# An antibody against a nucleotidyltransferase domain

A protein surface that mixes exposed hydrocarbon with charged groups poses a chemical problem. A partner has to cover the nonpolar patches while compensating any polar group it takes away from water. The target here, a polymerase beta nucleotidyltransferase domain-containing protein from Roseobacteraceae, presents such a surface across helices, strands and loops. All structures and binding effects below are computational predictions, with no experimental measurements behind them.

The target, possibly one domain of the protein: MTRFEVLLEQRRQLHLKAAMAAWQTIHAQLASKGIEHELFGSLAKGDFREHSDIDLMILGKLTWEERAMVRRIAEDTASNAQVALDLFFAEDFNEKKILALLEH

The starting antibody Fv: VH: EVQLVESGGGLVQPGGSLRLSCAASGLIVPFFSMSWVRQAPGKGLEWVSVFGVTGKTNNADSVKGRFTISRDNSKNTLYLQMNSLRAEDTAVYYCARRRRRSIFDVWGQGTTVTVSS VL: DIQMTQSPSSLSASVGDRVTITCRASQSIDIYLNWYQQKPGKAPKLLIYAADKLASGVPSRFSGSGSGTDFTLTISSLQPEDFAIYYCQEGVGRGYRTTFGPGTKVDIK

In silico complex, binder last:
């Protein structure tokens, strides 16, 4: 492994560690409030890269207050960890789109 | 990459108990809905149990009251406690990740449970 | 509970043949029908979801169709590696419940 390849792998592992910690925090808070959700994308598939996002789908129908709370939890946590977040609310999409996003 | 490995299968007498484990790598078990699916010899697939992402669980009617799904977040492991085992519980038991609409997109290799005198 | 049936229970076909497998639900399941392939001694593998969507890495010779109660899996040109049992599964059960079909065995002549 070249010196360049070693440095790239180290950055990837640090970014992955930050993303996992951020996700753990988001997941714990959403689960404690009974908010159904589903992780997808590269973090769910185990191929997370240095510039990858946390991809999160919020399931079910939410009140405006619940959507605001979820957005605050997820975005603040991701921002504090310096990890990008793509946040989706399933109620905003048709079901086939939801399933396609969750697959990939 | 993502891998699920079941263990804990074996030969057990009717009325006995057994605990199955599903250890994950490349996948953080608490982040996903997880299921057990079984397959009796020469038979098709039968859903057994689910652990939802928020901690809610459910079991198939055929095992309700006898089987309990659980997980240990610190060990990244899903469990199936099987009590009051019957001959008809003889099967290969698979651990699987459940996505929305019960899409099972990741499966383990299975562990065999034989209930026989 | 939703009952799932499959037809035929088994078939034999030659390499290059078009193979069609049908699945029927006892009540409407809309598009929420998944297909799995299981080879001898192996775990099932997701093939198709939402009736007609190919799972990642699945060859394009596989296709699905249908809605409501009647669904079809088609293999446009059967290959030797397609020897397997194919299961349909409904994804609409409340409380995360789900039912698989009994399976269709595909043998290569």
């Amino acid at each position: 492994m070249t010196r360049f390849e070693v440095l790239l792998e180290q950055r990837r592992q640090l970014h992955l560690k930050a993303a996992m910690a951020a996700w753990q925090t988001i997941h714990a808070q959403l689960a404690s409030k009974g908010i159904e959700h589903e992780l997808f994308g590269s973090l769910a598939k185990g191929d997370f890269r240095e510039h990858s996002d946390i991809d999160l789908m919020i399931l079910g129908k939410l009140t405006w207050e619940e959507r605001a709370m979820v957005r605050r939890i997820a975005e603040d946590t991701a921002s504090n960890a310096q990890v990008a977040l793509d946040l989706f609310f399933a109620e905003d999409f048709n079901e086939k789109k939801i399933l396609a996003l969750l697959e990939h | 990459e993502v891998q699920l490995v079941e263990s804990g299968g074996g030969l057990v007498q009717p009325g006995g108990s057994l605990r199955l484990s599903c250890a994950a790598s490349g996948l953080i078990v608490p982040f996903f809905s997880m299921s057990w699916v079984r397959q009796a010899p020469g038979k098709g697939l039968e859903w057994v149990s689910v652990f939802g992402v928020t901690g809610k669980t459910n079991n198939a009617d055929s095992v309700k009251g006898r089987f309990t799904i659980s997980r240990d977040n610190s060990k990244n492991t899903l469990y199936l406690q099987m009590n009051s085992l019957r001959a008809e519980d003889t099967a290969v038991y698979y651990c699987a990740r459940r996505r929305r609409r019960s899409i099972f997109d990741v499966w383990g290799q299975g562990t065999t449970v034989t209930v026989s005198s | 509970d939703i009952q799932m049936t499959q037809s035929p229970s088994s078939l034999s076909a030659s390499v290059g043949d078009r193979v069609t497998i049908t699945c029927r639900a006892s009540q409407s399941i809309d598009i929420y029908l998944n297909w799995y392939q299981q080879k001898p001694g192996k775990a099932p593998k997701l093939l198709i979801y939402a009736a007609d969507k190919l799972a990642s890495g699945v060859p394009s010779r596989f296709s699905g169709s249908g809605s409501g109660t009647d669904f079809t899996l088609t293999i446009s040109s059967l290959q030797p590696e397609d020897f397997a049992i194919y299961y349909c599964q409904e994804g609409v059960g409340r409380g995360y419940r789900t039912t698989f079909g009994p399976g269709t065995k595909v043998d290569i002549k």

Numbering runs sequentially along each chain and follows no antibody scheme. Binder residues are marked heavy or light, and all others belong to the target. Each mutant is made from the running best and compared with it, beginning with the starting design.

## The central strand and its flanking helices

Heavy F32Y, in CDR-H1, ranks far worse. The original phenylalanine rests against target L39 and A44, both nonpolar. Tyrosine adds a hydroxyl that may lack room or a partner there, but the model cannot place this mutant reliably, so its contacts are unknown.

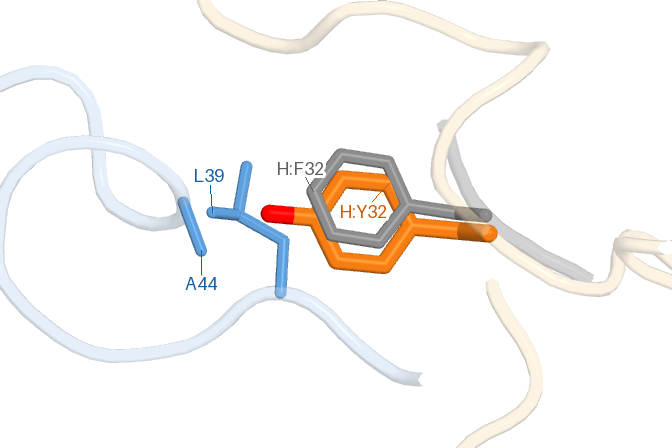
Heavy F32Y, laid onto the earlier pose near target L39 and A44, with the old side chain gray, the new one orange and target residues blue. Each close-up shows one of several predicted models, with close polar atoms joined by dashes; only those that persist from model to model count as bonds in the text.

Heavy R99W in CDR-H3, together with light A55S in CDR-L2, is predicted to be very harmful. Heavy R99 forms a salt bridge with target E38 and a hydrogen bond to the L39 backbone, while light A55 only grazes E103. No dependable pose emerges. Losing the arginine is a plausible cause, though the pair does not separate the two effects.

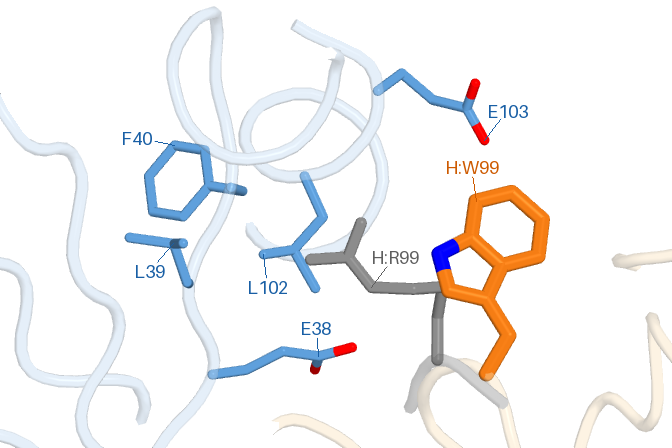
Heavy R99W beside target E38, L39, F40, L102 and E103.

With light Y49H, a framework mutation, the modelled interaction gets weaker. The tyrosine lies against L99 and E103 on the target's C-terminal helix. A smaller, more polar imidazole probably covers this surface less well, although the mutant's placement is uncertain.

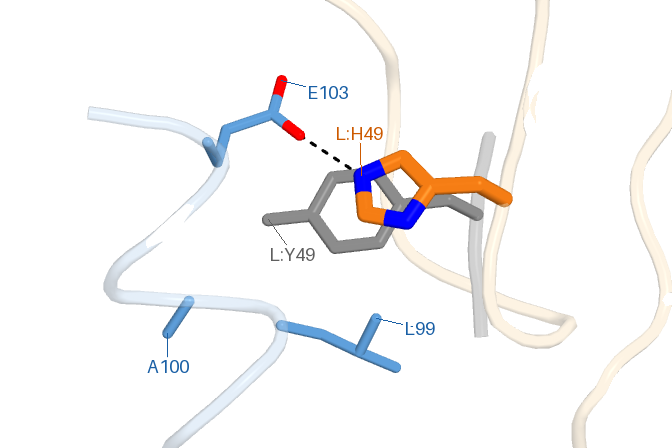
Light Y49H with target L99, A100 and E103.

Light D52N, in CDR-L2, makes binding much less likely, by the model. The aspartate forms a salt bridge with target K96. Asparagine has nearly the same shape but no charge, which suggests that the ion pair matters. The model offers no trustworthy geometry for the replacement.

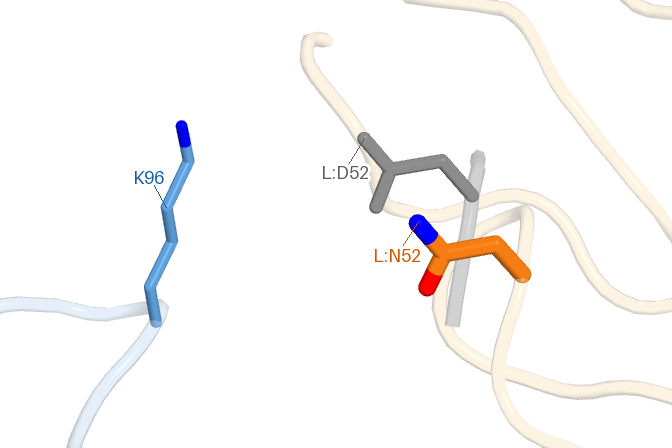
Light D52N next to target K96.

When heavy T54S in CDR-H2 is combined with light S56Q in CDR-L2, the modelled interface deteriorates sharply. Heavy T54 fits against target G34 and E36 and hydrogen bonds to the latter, and the backbone of light S56 bonds to E103. Serine gives up threonine's methyl group, while glutamine adds length at the other site. The resulting pose is unreliable, and neither mutation can be singled out.

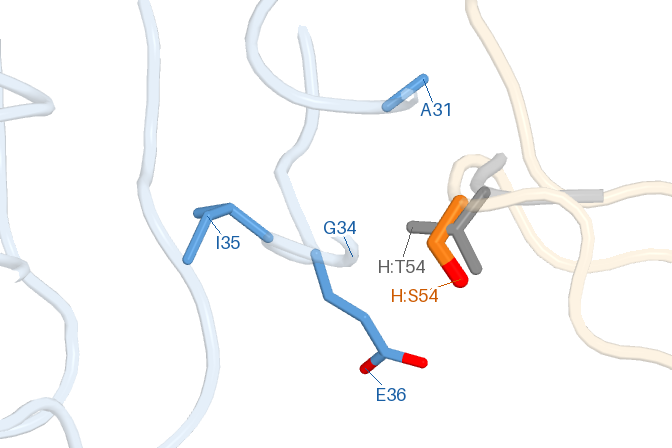
Heavy T54S near target A31, G34, I35 and E36.

Heavy R99Y ranks far below the running best. Tyrosine can donate a hydrogen bond, but it cannot reproduce arginine's charge pairing with target E38. The model finds no convincing arrangement, and this time the cost belongs to heavy position 99 alone.

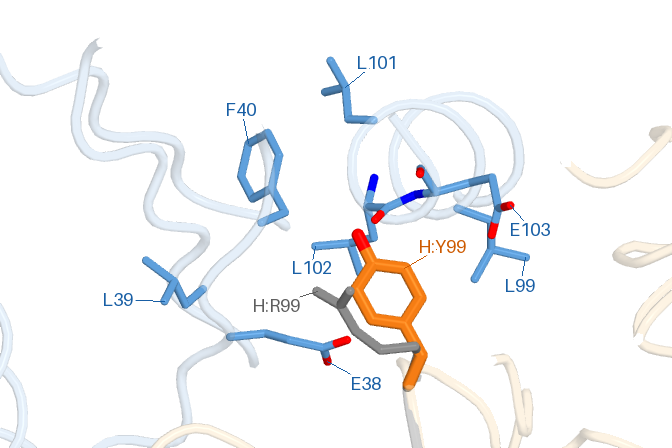
Heavy R99Y on the earlier pose, among target E38, L39, F40, L102 and E103.

For heavy R99N, the predicted harm is also large. A small neutral amide probably cannot span target E38 and the L39 backbone as arginine does, and the pose is again unresolved. Since both bulky and small replacements fare poorly, the site appears to need arginine's combination of charge and reach.

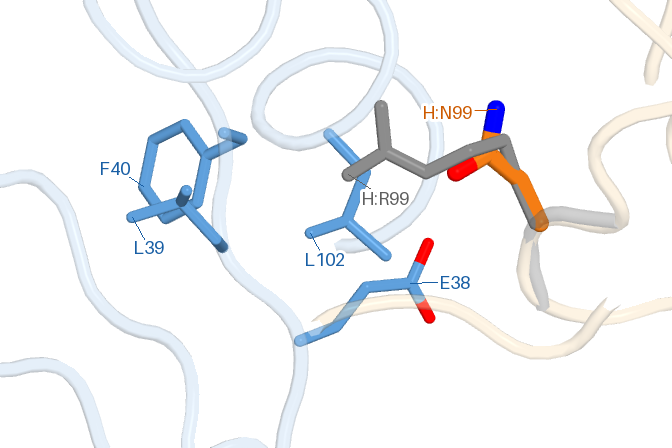
Heavy R99N superimposed on the earlier pose by target E38, L39, F40 and L102.

## The nonpolar patch and the lysine rim

Heavy F32I makes the modelled interaction much weaker. Isoleucine remains hydrophobic, but it branches close to the backbone and lacks the flat ring that meets target L39 and A44. Shape may therefore matter, though no reliable pose is available to check this.

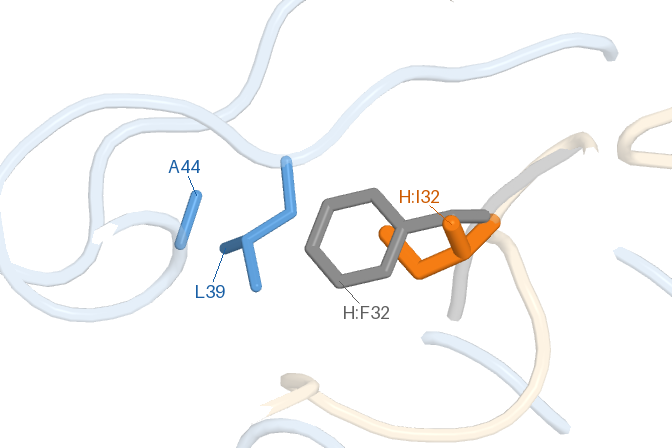
Heavy F32I set onto the earlier pose beside target L39 and A44.

Light D52R is predicted to be harmful. It replaces the partner of target K96 with a like charge and leaves the docking uncertain. Both replacements at this position remove the salt bridge, but charge alone does not explain why arginine costs less than asparagine.

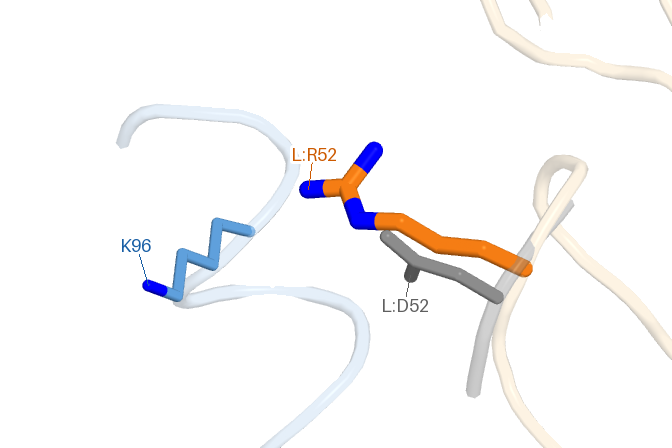
Light D52R alongside target K96.

The heavy F32L mutant ranks far worse and cannot be positioned with assurance. Leucine avoids isoleucine's early branch, yet it too fails to substitute for the ring against target L39 and A44. Taken with tyrosine and isoleucine, it suggests a close fit to phenylalanine that neither hydrophobicity nor aromaticity alone supplies.

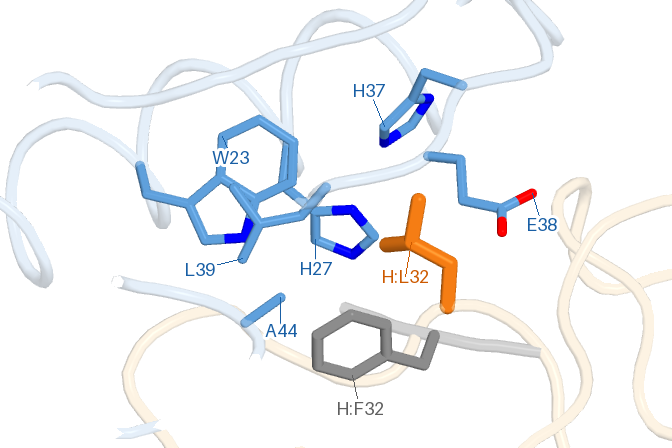
Heavy F32L on the earlier pose, surrounded by target W23, H27, H37, L39 and A44.

One position earlier in CDR-H1, heavy F31Y is much less likely to bind, by the model. The phenylalanine lies along target W23, Q24 and H27 on a helix. The added hydroxyl may be poorly placed for this surface, but the mutant's contacts remain undetermined.

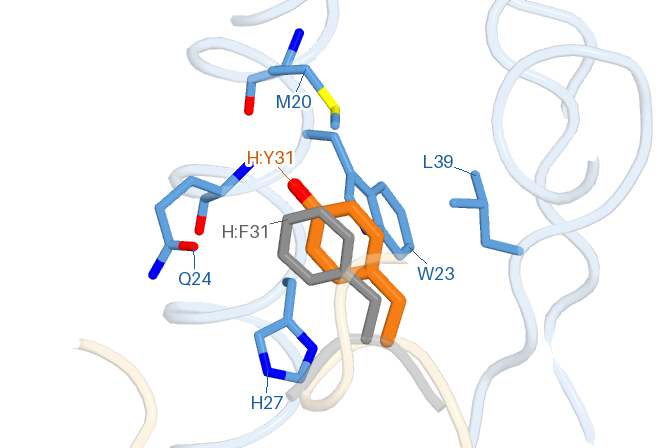
Heavy F31Y overlaid on the earlier pose with target M20, W23, Q24, H27 and L39.

With heavy F31L, the modelled interface deteriorates greatly. Leucine offers less surface than the ring it replaces and probably covers the helix around target W23 less effectively. Here too the model does not settle on a pose.

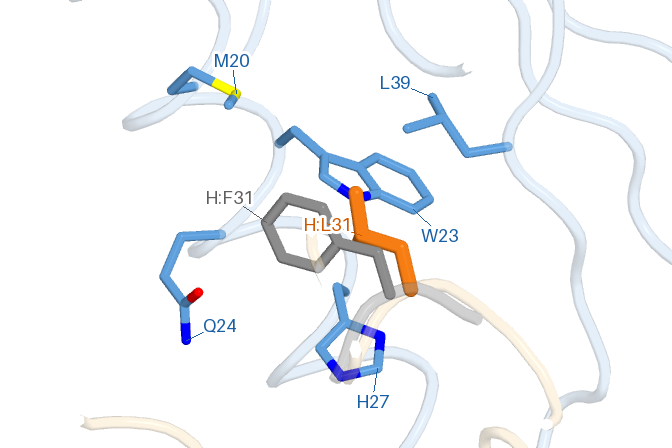
Heavy F31L placed on the earlier pose near target M20, W23, Q24, H27 and L39.

Light K53L, in CDR-L2, ranks far better and becomes the running best. Both the old lysine and the new leucine lie against target K96. The likely benefit is that leucine keeps contact with the hydrocarbon stem of K96 without bringing a second positive charge near it. The backbone hydrogen bond from light S56 to target E103 disappears, so the gain does not depend on it.

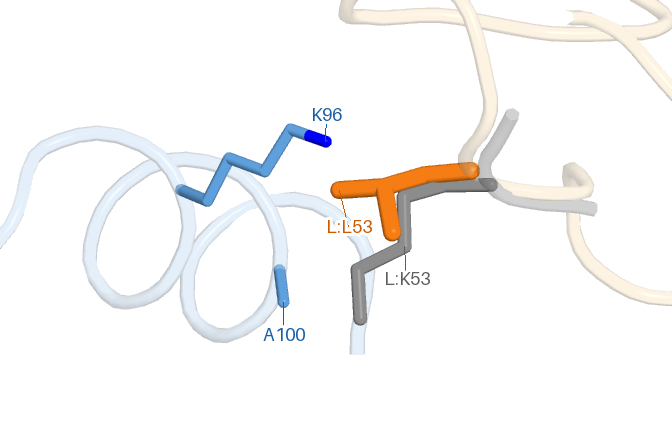
Light K53L with target K96 and A100.

On this background, heavy F31W strengthens the modelled interaction and is carried forward. Tryptophan retains contact with target W23 and H27, extends to M20 and L39, and hydrogen bonds to Q24. The indole seems to suit the site by combining a broad face with a well-placed donor, which neither leucine nor tyrosine reproduces. Those two, however, were tested without light K53L.

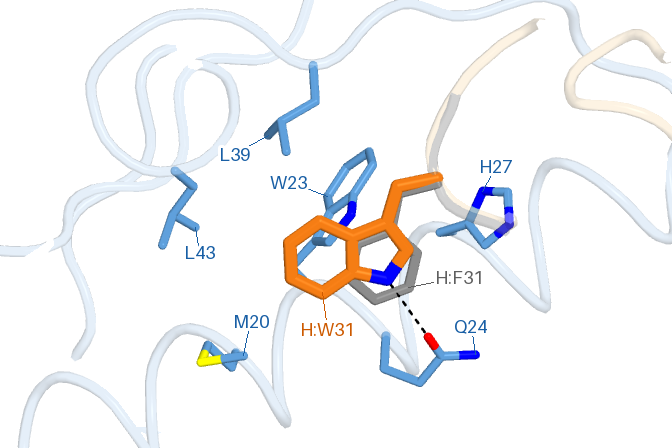
Heavy F31W among target M20, W23, Q24, H27, L39 and L43.

## CDR-H3 between the strand and the C-terminal helix

Heavy R100L in CDR-H3, paired with light I31F in CDR-L1, is predicted to be helpful, and both mutations join the running best. Heavy L100 gives up the arginine's salt bridge to target E95 but keeps the backbone hydrogen bond to E38 and the contacts with L59, L99 and L102. Light F31 lies against K96, as the isoleucine did.

Elsewhere, heavy R99, heavy I103 and heavy D105 gain contact with target E103, while heavy W31 loses contact with H27. A leucine among leucines is chemically reasonable, and a ring may cover the lysine stem better, but the credit cannot be divided between the mutations.

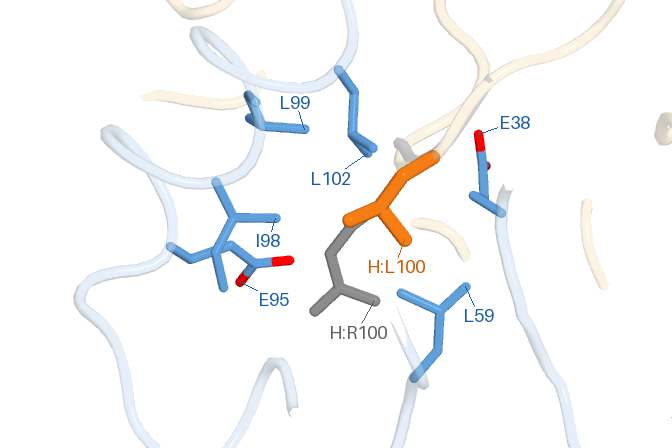
Heavy R100L near target E38, L59, E95, I98, L99 and L102.

Heavy R101G is predicted to be harmless but brings no clear gain, so the arginine stays. Glycine loses the salt bridge to target E95 and only brushes L99. Light F31 picks up contacts with both residues, while light Y32 loses its packing against E95. This rearrangement may compensate, or the salt bridge may contribute little to begin with.

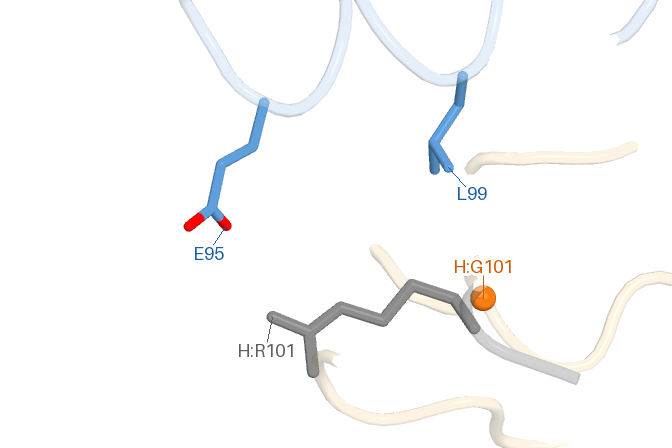
Heavy R101G beside target E95 and L99.

Heavy V53A in CDR-H2, combined with heavy R99N, ranks far worse and is not kept. The valine's packing on target H37 gives way to a backbone hydrogen bond from the alanine to H27. The asparagine abandons E38 and the L39 backbone, bonding instead to E103 and the L102 backbone.

Heavy W31 gains target L43, but heavy F32 loses L39, and heavy T54 loses both its G34 contact and its hydrogen bond to E36. The new bonds apparently do not repay the loosened hold on the strand and adjoining loop. This agrees with the result for heavy R99N alone, although the alanine's share is unknown.

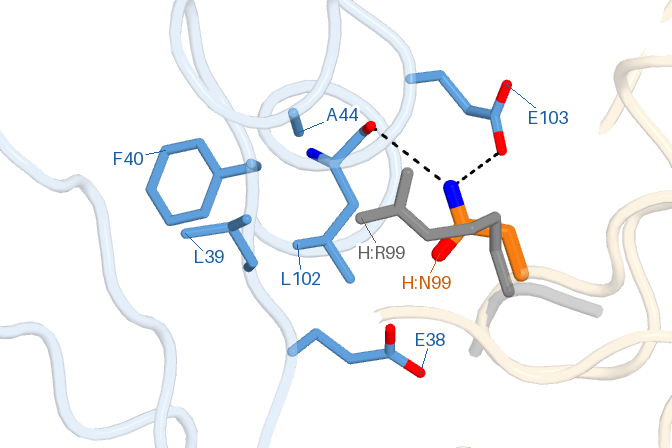
Heavy R99N with target E38, L39, F40, A44, L102 and E103.

## What the target wants from a binder

The best design overall carries heavy F31W, heavy R100L, light I31F and light K53L. It ranks far better than the start, and its interface is predicted with confidence.

Its sequence: VH: EVQLVESGGGLVQPGGSLRLSCAASGLIVPWFSMSWVRQAPGKGLEWVSVFGVTGKTNNADSVKGRFTISRDNSKNTLYLQMNSLRAEDTAVYYCARRRLRSIFDVWGQGTTVTVSS VL: DIQMTQSPSSLSASVGDRVTITCRASQSIDFYLNWYQQKPGKAPKLLIYAADLLASGVPSRFSGSGSGTDFTLTISSLQPEDFAIYYCQEGVGRGYRTTFGPGTKVDIK

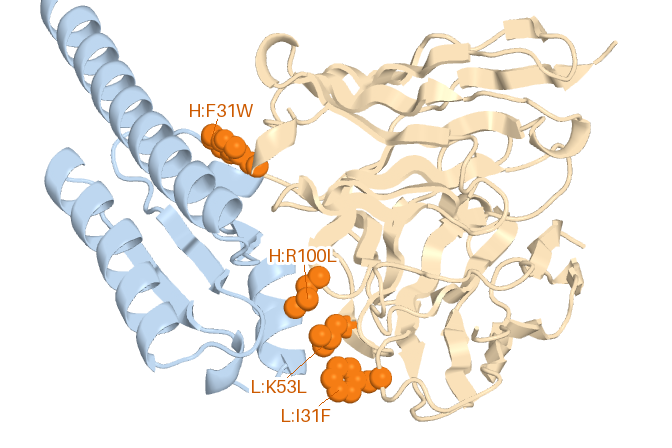
The final complex, with the target pale blue, the binder pale orange and side chains that differ from the start as orange spheres.

The predictions favor an aromatic pair in CDR-H1: tryptophan at heavy 31, covering target M20, W23 and L39 while bonding to Q24, and phenylalanine at heavy 32 against L39 and A44. At the strand, they favor arginine at heavy 99 to engage both E38 and the L39 backbone. Heavy V53 and heavy T54 hold H37 and the neighboring loop, though neither was tested alone.

Along the C-terminal helix, the model prefers tyrosine at light 49, and it favors meeting target K96 with an aspartate at light 52 for its charge and a leucine at light 53 for its stem. Leucine at heavy 100 and phenylalanine at light 31 add nonpolar coverage and are supported as a pair. The salt bridges to E95 appear individually dispensable.

The changes to avoid, by these predictions, are a positive charge at light 52 or light 53, loss of the charge at heavy 99 or light 52, and histidine at light 49. Seemingly conservative swaps in the aromatic pair are also disfavored: tyrosine or leucine at either position, and isoleucine at heavy 32.